# Fitting a helical minibinder to a cupin barrel

A phenylalanine on a helix near the target's N-terminus stood out at this site, beside a sheet lined with methionines and branched hydrophobic side chains. The target was a Cupin 2 conserved barrel domain protein from Synergistales, possibly a single domain of it. All complexes here were modelled, and all binding outcomes were predicted from them, not measured.

Target sequence: MIRKFHDMTPVRRENLQGGDGGSWNRYAIAPHDDLDGSHFRMIGTIRLDPGASVGEHEHLTNEELYVIMEGEGLYTEDGVEHKVSPGDMLVLQRGHSHSIRNVGKGHLTFLAVIVD

Starting binder, 65 residues: STEEERDELYDELFQEVAEFAEELREARAENTPEGRRRARQARESFAEYLRELVRRMQEVRRRAQ

In silico complex, binder last:
Amino acid sequence: MIRKFHDMTPVRRENLQGGDGGSWNRYAIAPHDDLDGSHFRMIGTIRLDPGASVGEHEHLTNEELYVIMEGEGLYTEDGVEHKVSPGDMLVLQRGHSHSIRNVGKGHLTFLAVIVD
Amino acid sequence: STEEERDELYDELFQEVAEFAEELREARAENTPEGRRRARQARESFAEYLRELVRRMQEVRRRAQ
Repeated sequence: MIRKFHDMTPVRRENLQGGDGGSWNRYAIAPHDDLDGSHFRMIGTIRLDPGASVGEHEHLTNEELYVIMEGEGLYTEDGVEHKVSPGDMLVLQRGHSHSIRNVGKGHLTFLAVIVD
Repeated sequence: STEEERDELYDELFQEVAEFAEELREARAENTPEGRRRARQARESFAEYLRELVRRMQEVRRRAQ
């Protein structure tokens, strides 16, 4: 089944993973979706407001991919900070922690994918 | 329109990222030198795709302003 980006209704989220501020998220596969046989747990975009963040969290049983599409971010992986910008691909393997903050003046938009 | 162009680029990206994530997962599950090589190749190919996609998205944004 193909889901078009235009048909993905934006969902407002606040304090993701205990972070600051909020975001507008669009999901092709939402976190609570129950897809029989799929290894995907989430596929979507996260559009963080200025100053907002996804709080630090650990991925115990899955991996997460971020693809930065627009804006400027500060990405922290296992306590190490990295400035990120459009085109950057951020892969977090099992057993590691990360967070990301919008440090630009506009929105920080990134694709997020969680795979078991 | 530029909005339609943006949406089409995101549709393309969602498809490509889903394929990439599946390739990476399968390659890593093999836990062999060949699996690691395939994972490395998949990442390199996707990175090349991302650079071009982001360039296209930035162009669409410029035309919308």

That phenylalanine was target F5, and the binder's first helix surrounded it with D7, Y10, D11 and F14. The helix continued across target L111 and V113 toward a loop carrying H39 and F40. The second helix covered target V67, P86, G87 and M89. Each variant was made from, and compared with, the best design so far, called the incumbent.

## 1. M57L

Binder M57, on the second helix, only grazed target M69. On a first computed look, M57L seemed to hurt binding badly.

The variant could not be placed reliably on the target. Leucine is similarly hydrophobic but branched and less flexible, though so faint a contact hardly explained so large a drop. The starting design remained the incumbent.

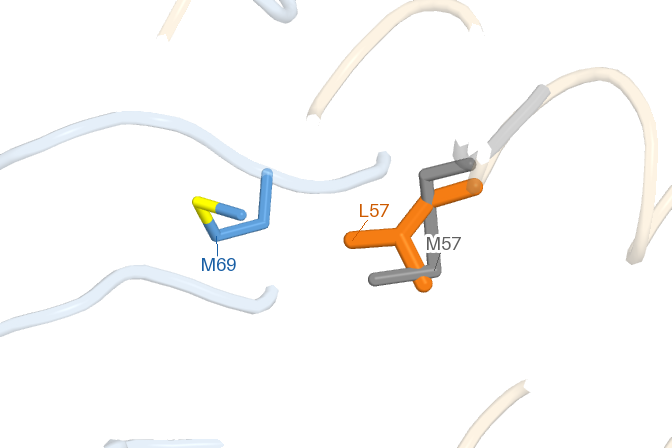
Binder M57L beside target M69, with the old side chain gray, the new one orange and the target's residue blue. In every panel, a dashed line is a polar contact in that particular model; the description keeps to bonds found in a majority of the models.

## 2. A18M and L50Y

Binder A18 sat at the fringe of target F40, while binder L50 rested on target V67 and M89. For the A18M and L50Y variant, predicted binding deteriorated sharply.

No dependable complex emerged. Both mutations added bulk, and tyrosine brought a hydroxyl toward a nonpolar patch. Crowding was plausible, but neither mutation could be blamed separately.

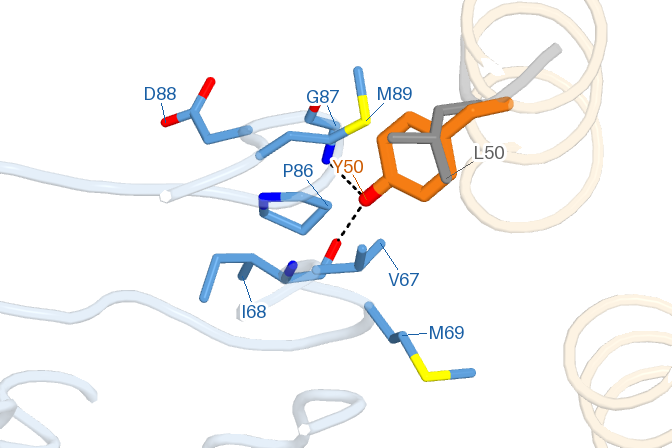
Binder L50Y among target residues including V67, M69, G87 and M89.

## 3. D7Y and V54I

Binder D7 lay against target F5, and binder V54 against the target loop at P86 and G87. The binder bearing D7Y and V54I was predicted to underperform the incumbent by a wide margin.

Its binding geometry was uncertain. A tyrosine ring may have found no room beside F5, or the longer isoleucine may have pushed against the loop.

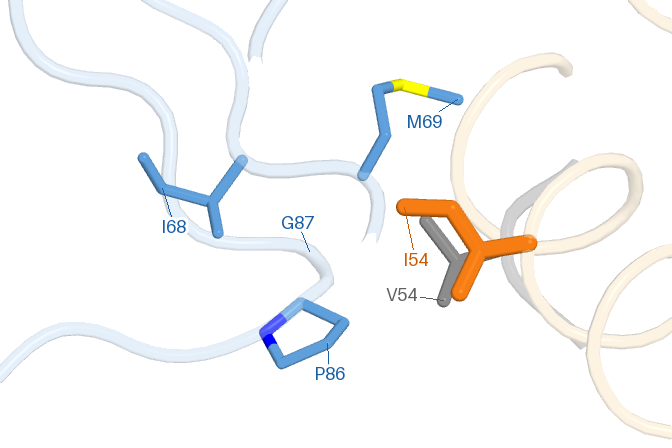
Binder V54I near target I68, M69, P86 and G87.

## 4. R25L and M57L

Binder R25, on the first helix, leaned on target H39, and binder M57 lightly brushed target M69. Together, R25L and M57L probably left the binder holding the target more tightly, according to the prediction.

L25 kept the H39 contact and added target V115, while L57 still only brushed M69. Binder F14 also reached target A28. Since M57L alone had fared badly, the comparison pointed to R25L, whose nonpolar side chain presumably suited V115 better than a charged one. Both mutations were carried forward.

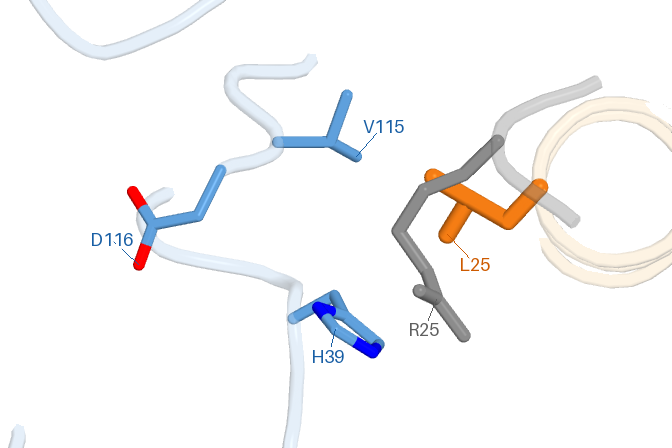
Binder R25L with target H39, V115 and D116.

## 5. F14T

Binder F14 filled a pocket formed by target F5, M8, A28, I43, G44, T45 and L111. Where F14T was made, the binder's predicted affinity fell steeply.

No trustworthy pose was found. Threonine is small and partly polar, so it probably could not span the space between the target's helix and sheet as the ring had.

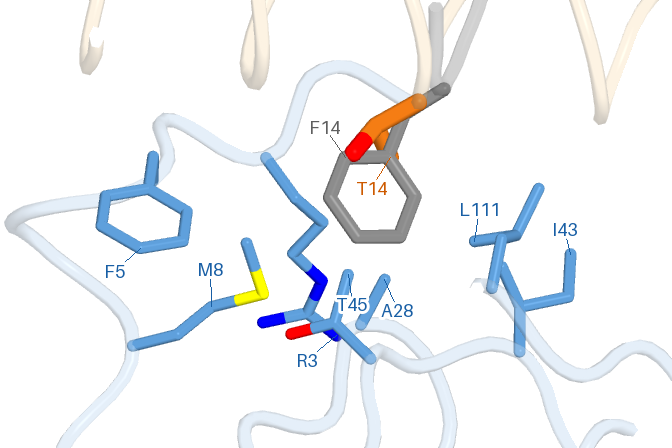
Binder F14T amid target residues including F5, M8, I43 and L111.

## 6. R43W

Binder R43, on the second helix, made only glancing contact with target M89. At a glance, R43W seemed to do severe harm to modelled binding.

Tryptophan settled on target M89 and V91, but the first helix lost ground: binder V17, F20 and E22 parted from target V113, L65 and F40, respectively. The local gain may have come at the cost of shifting the whole binder.

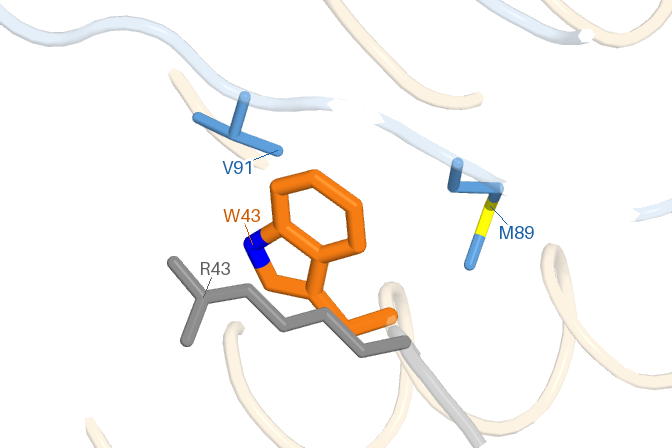
Binder R43W next to target M89 and V91.

## 7. A18V and L57Y

Binder A18 and L57 just reached target F40 and M69, respectively. For the A18V and L57Y variant, computed binding persisted about unchanged.

V18 now pressed on F40, and Y57 lay on M69 and hydrogen-bonded to target E70. Binder V54 gained target M69 and G87. However, binder F14, F20 and R61 lost their respective packing against target A28, L65 and E70. Gains and losses apparently cancelled, and the incumbent stayed.

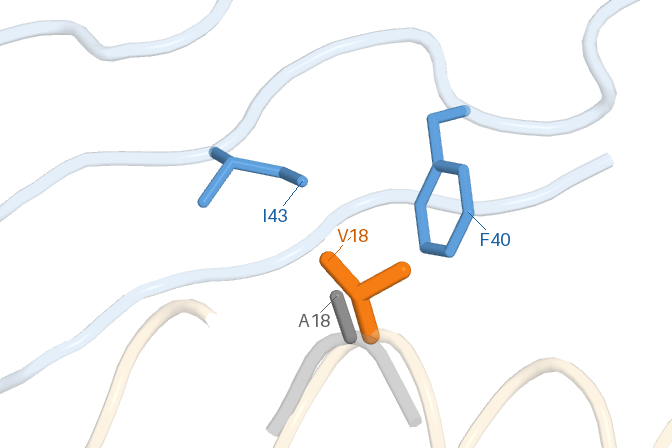
Binder A18V beside target F40 and I43.

## 8. R43T

R43T placed a short, branched side chain where the binder's arginine had skimmed target M89. The binder bearing it fell far short of the incumbent in the predictions.

Threonine also skimmed M89, and binder F20 lost target L65, changes too modest to explain the result. With both larger and smaller replacements faring poorly, arginine's charge or its preference for helices may have mattered more than its direct contact.

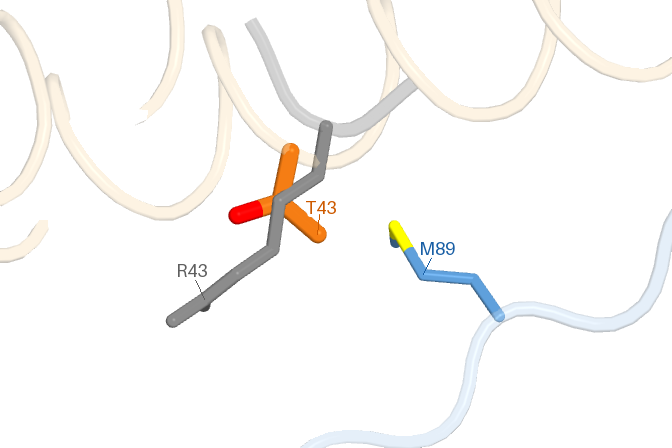
Binder R43T near target M89.

## 9. Y49F

Binder Y49, on the second helix, had no persistent contact with the target. In the modelling, Y49F probably left the binder attached more tightly.

F49 made no lasting contact either, but binder F46 picked up target V67, and binder L50 added target M69 and G87. Removing the hydroxyl may have improved packing within the binder and thereby seated the second helix better. Y49F joined R25L and M57L in the incumbent.

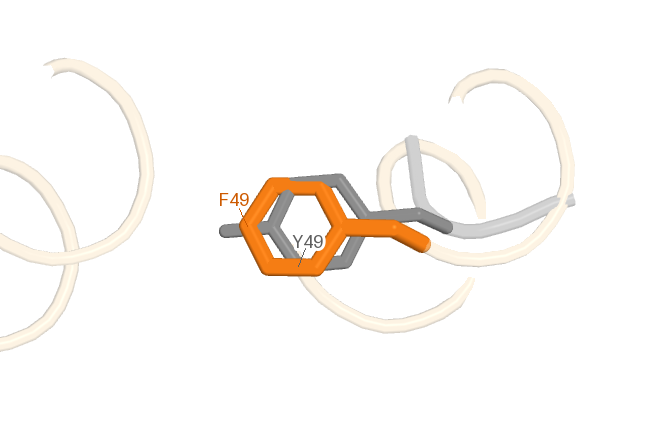
Binder Y49F, with no target residue near enough to be drawn.

## 10. F14D and L25S

Binder F14 occupied its pocket, now also touching target M1, while binder L25 met target H39 and V115. Where F14D and L25S were made, expected affinity plunged.

The variant had no convincing placement. Burying a carboxylate among nonpolar groups is costly, and serine offers little hydrophobic surface. The result agreed with F14T, although either mutation could have contributed.

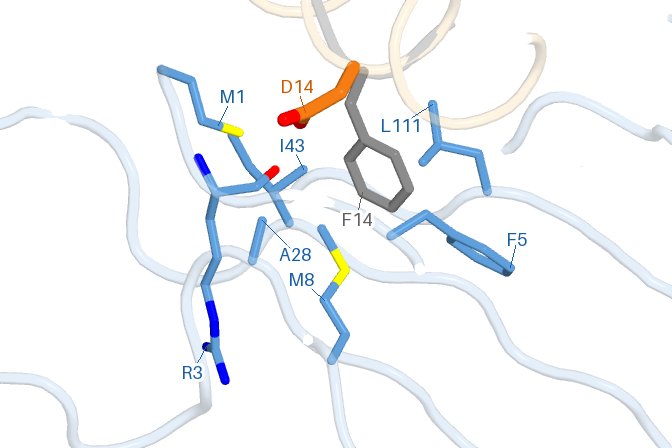
Binder F14D, laid onto the earlier design's pose, among target residues including F5, M8, I43 and L111.

## 11. D11F

Binder D11 lay against target K4 and hydrogen-bonded to the backbone of target F5. A quick reading of the prediction suggested that D11F hurt binding greatly.

No reliable complex was obtained. Phenylalanine's side chain could neither accept that hydrogen bond nor complement the lysine's positive charge, so it probably suited this polar edge poorly.

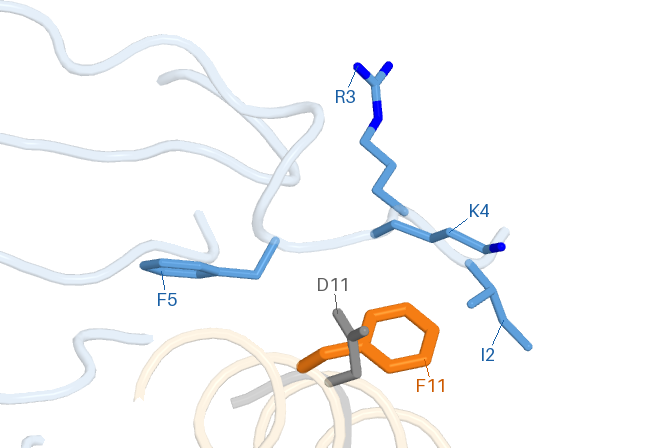
Binder D11F alongside target I2, R3, K4 and F5.

## 12. F14Y and V17Q

Binder F14 sat between the target's helix and sheet, and binder V17, a turn along, covered target L111 and V113. For the F14Y and V17Q variant, modelled binding weakened drastically.

The pose was left unresolved. Both mutations introduced polar groups into a largely hydrophobic patch, where they may have shed water without finding hydrogen-bond partners. Their effects could not be separated.

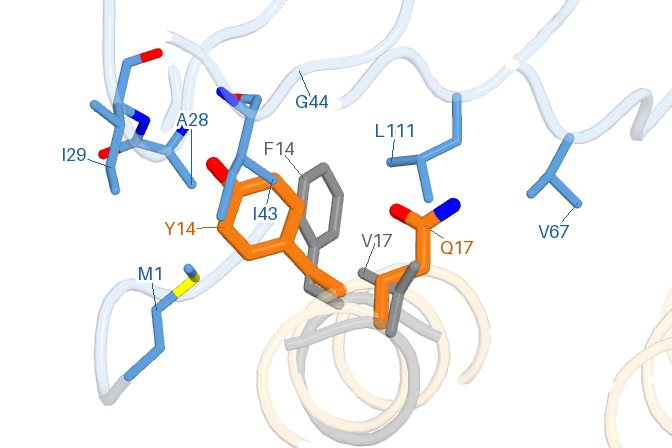
Binder F14Y and V17Q, laid onto the earlier design's pose, near target residues including A28, I43, V67 and L111.

## 13. D11S

D11S put a small, neutral side chain where the binder's aspartate met target K4 and the F5 backbone. The binder bearing it trailed far behind the incumbent in predicted binding.

Serine kept both the K4 contact and the hydrogen bond, yet binder F20, F46 and L50 lost target L65, V67 and M69, respectively. Taken with D11F, this suggested that the hydrogen bond was insufficient and that negative charge near K4 mattered.

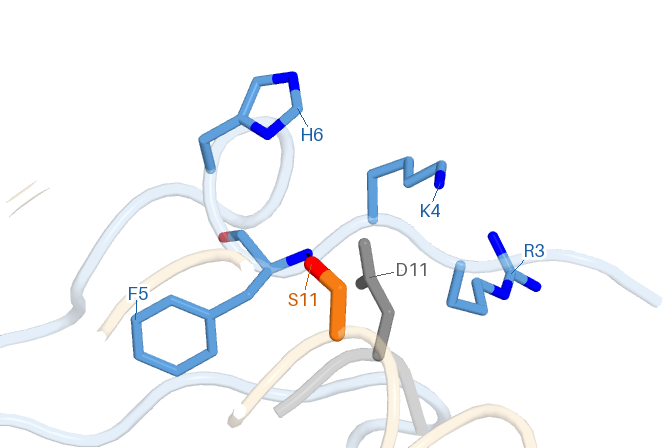
Binder D11S with target R3, K4, F5 and H6.

## 14. E22A and A47M

Binder E22 rested on target F40, and binder A47, on the second helix, scarcely reached target M89. Probably, E22A and A47M left the binder gripping far less tightly, as computed.

No credible arrangement was available to show why. Alanine may have given up the F40 contact, or the new methionine may have crowded M89.

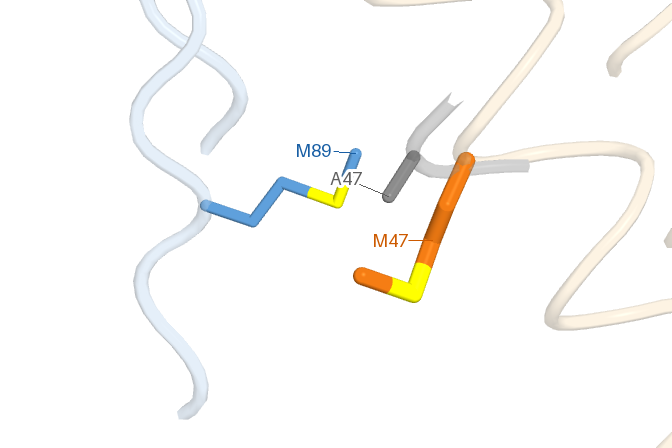
Binder A47M beside target M89.

## 15. L13W and F14Y

Binder L13 bridged target M69 and L111, next to the pocket holding binder F14. Where L13W and F14Y were made, predicted affinity dropped a long way.

The binder found no well-defined position. Tryptophan may have been too large to lie against the sheet. F14Y had now appeared in two poor variants, which cast suspicion on its hydroxyl without isolating it.

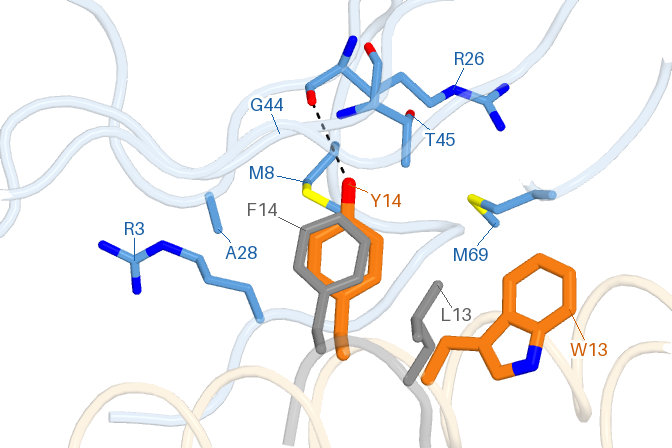
Binder F14Y and L13W among target residues including M8, A28, T45 and M69.

## 16. R6K and L50P

Binder R6 stood near the similarly charged target R26, while binder L50 covered target V67, M69 and G87. On first inspection, R6K with L50P seemed to hurt computed binding.

K6 made no regular target contact, and P50 kept V67 and G87 but not M69. Binder F20, R51 and L53 gained target M89, G87 and M69, respectively, while binder V17 lost target V113 and binder F46 lost target V67. Proline lacks the backbone NH used in helical hydrogen bonds and may have distorted the second helix, though R6K's share was unknown.

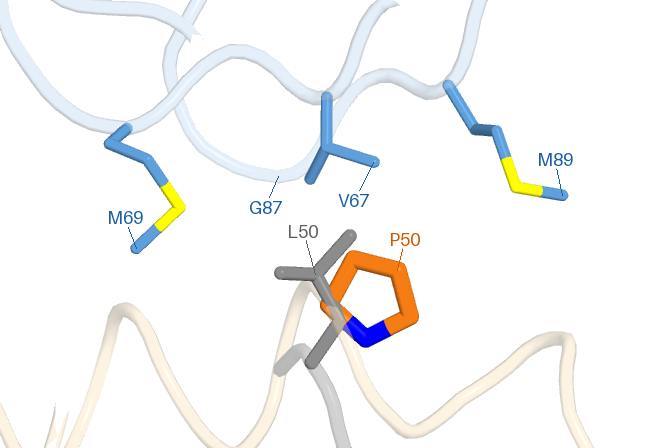
Binder L50P with target V67, M69, G87 and M89.

## 17. A18I and A21V

Binder A18 made marginal contact with target M1 and F40, and binder A21 sat against F40. For the A18I and A21V variant, predicted binding improved.

I18 engaged target F40 and I43, while V21 stayed on F40. Binder Y10 gained target T109 and a hydrogen bond to target E70, and binder L53 reached target M69. Binder F20, L25 and F46 lost target L65, V115 and V67, respectively. The larger side chains plausibly filled the space around F40 better, although neither earned separate credit. Both were kept.

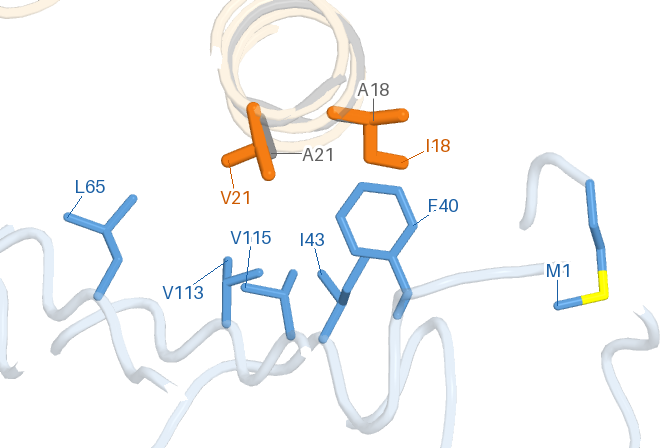
Binder A21V and A18I near target residues including F40, I43, L65 and V113.

## The resulting design

Variant 17 was the best overall, carrying A18I, A21V, R25L, Y49F and M57L. It was predicted to bind far better than the starting design, with a confidently modelled interface.

Final sequence: STEEERDELYDELFQEVIEFVEELLEARAENTPEGRRRARQARESFAEFLRELVRRLQEVRRRAQ

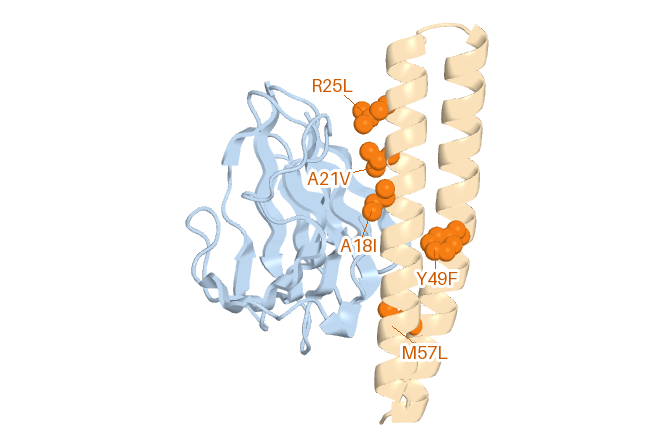
The whole final complex, with the target pale blue, the binder pale orange and side chains that differ from the start as orange spheres.

## What this target wanted

The predictions favored a hydrophobic stripe along the binder's first helix. Its centre was F14, in the pocket lined by target F5, M8, I43 and L111, flanked by binder Y10, L13 and V17. Branched nonpolar residues at binder positions 18, 21 and 25 suited the target's H39 and F40 loop. On the second helix, F46, L50, L53, V54 and L57 covered the surface around target M69, P86 and M89, with phenylalanine at 49 apparently helping indirectly.

At the edges, the favored design kept aspartate at binder position 11 beside target K4, and arginine at 43. It also retained salt bridges from binder R28 and R61 to target E63 and E70, although neither of those arginines was varied.

The predictions disfavored a small polar replacement for binder F14 and every replacement tried for D11 or R43. Paired mutations gave less certain warnings against charge or an added hydroxyl at binder position 14, polar residues at 17 or 25, large aromatics at 7, 13 or 50, and proline within the second helix.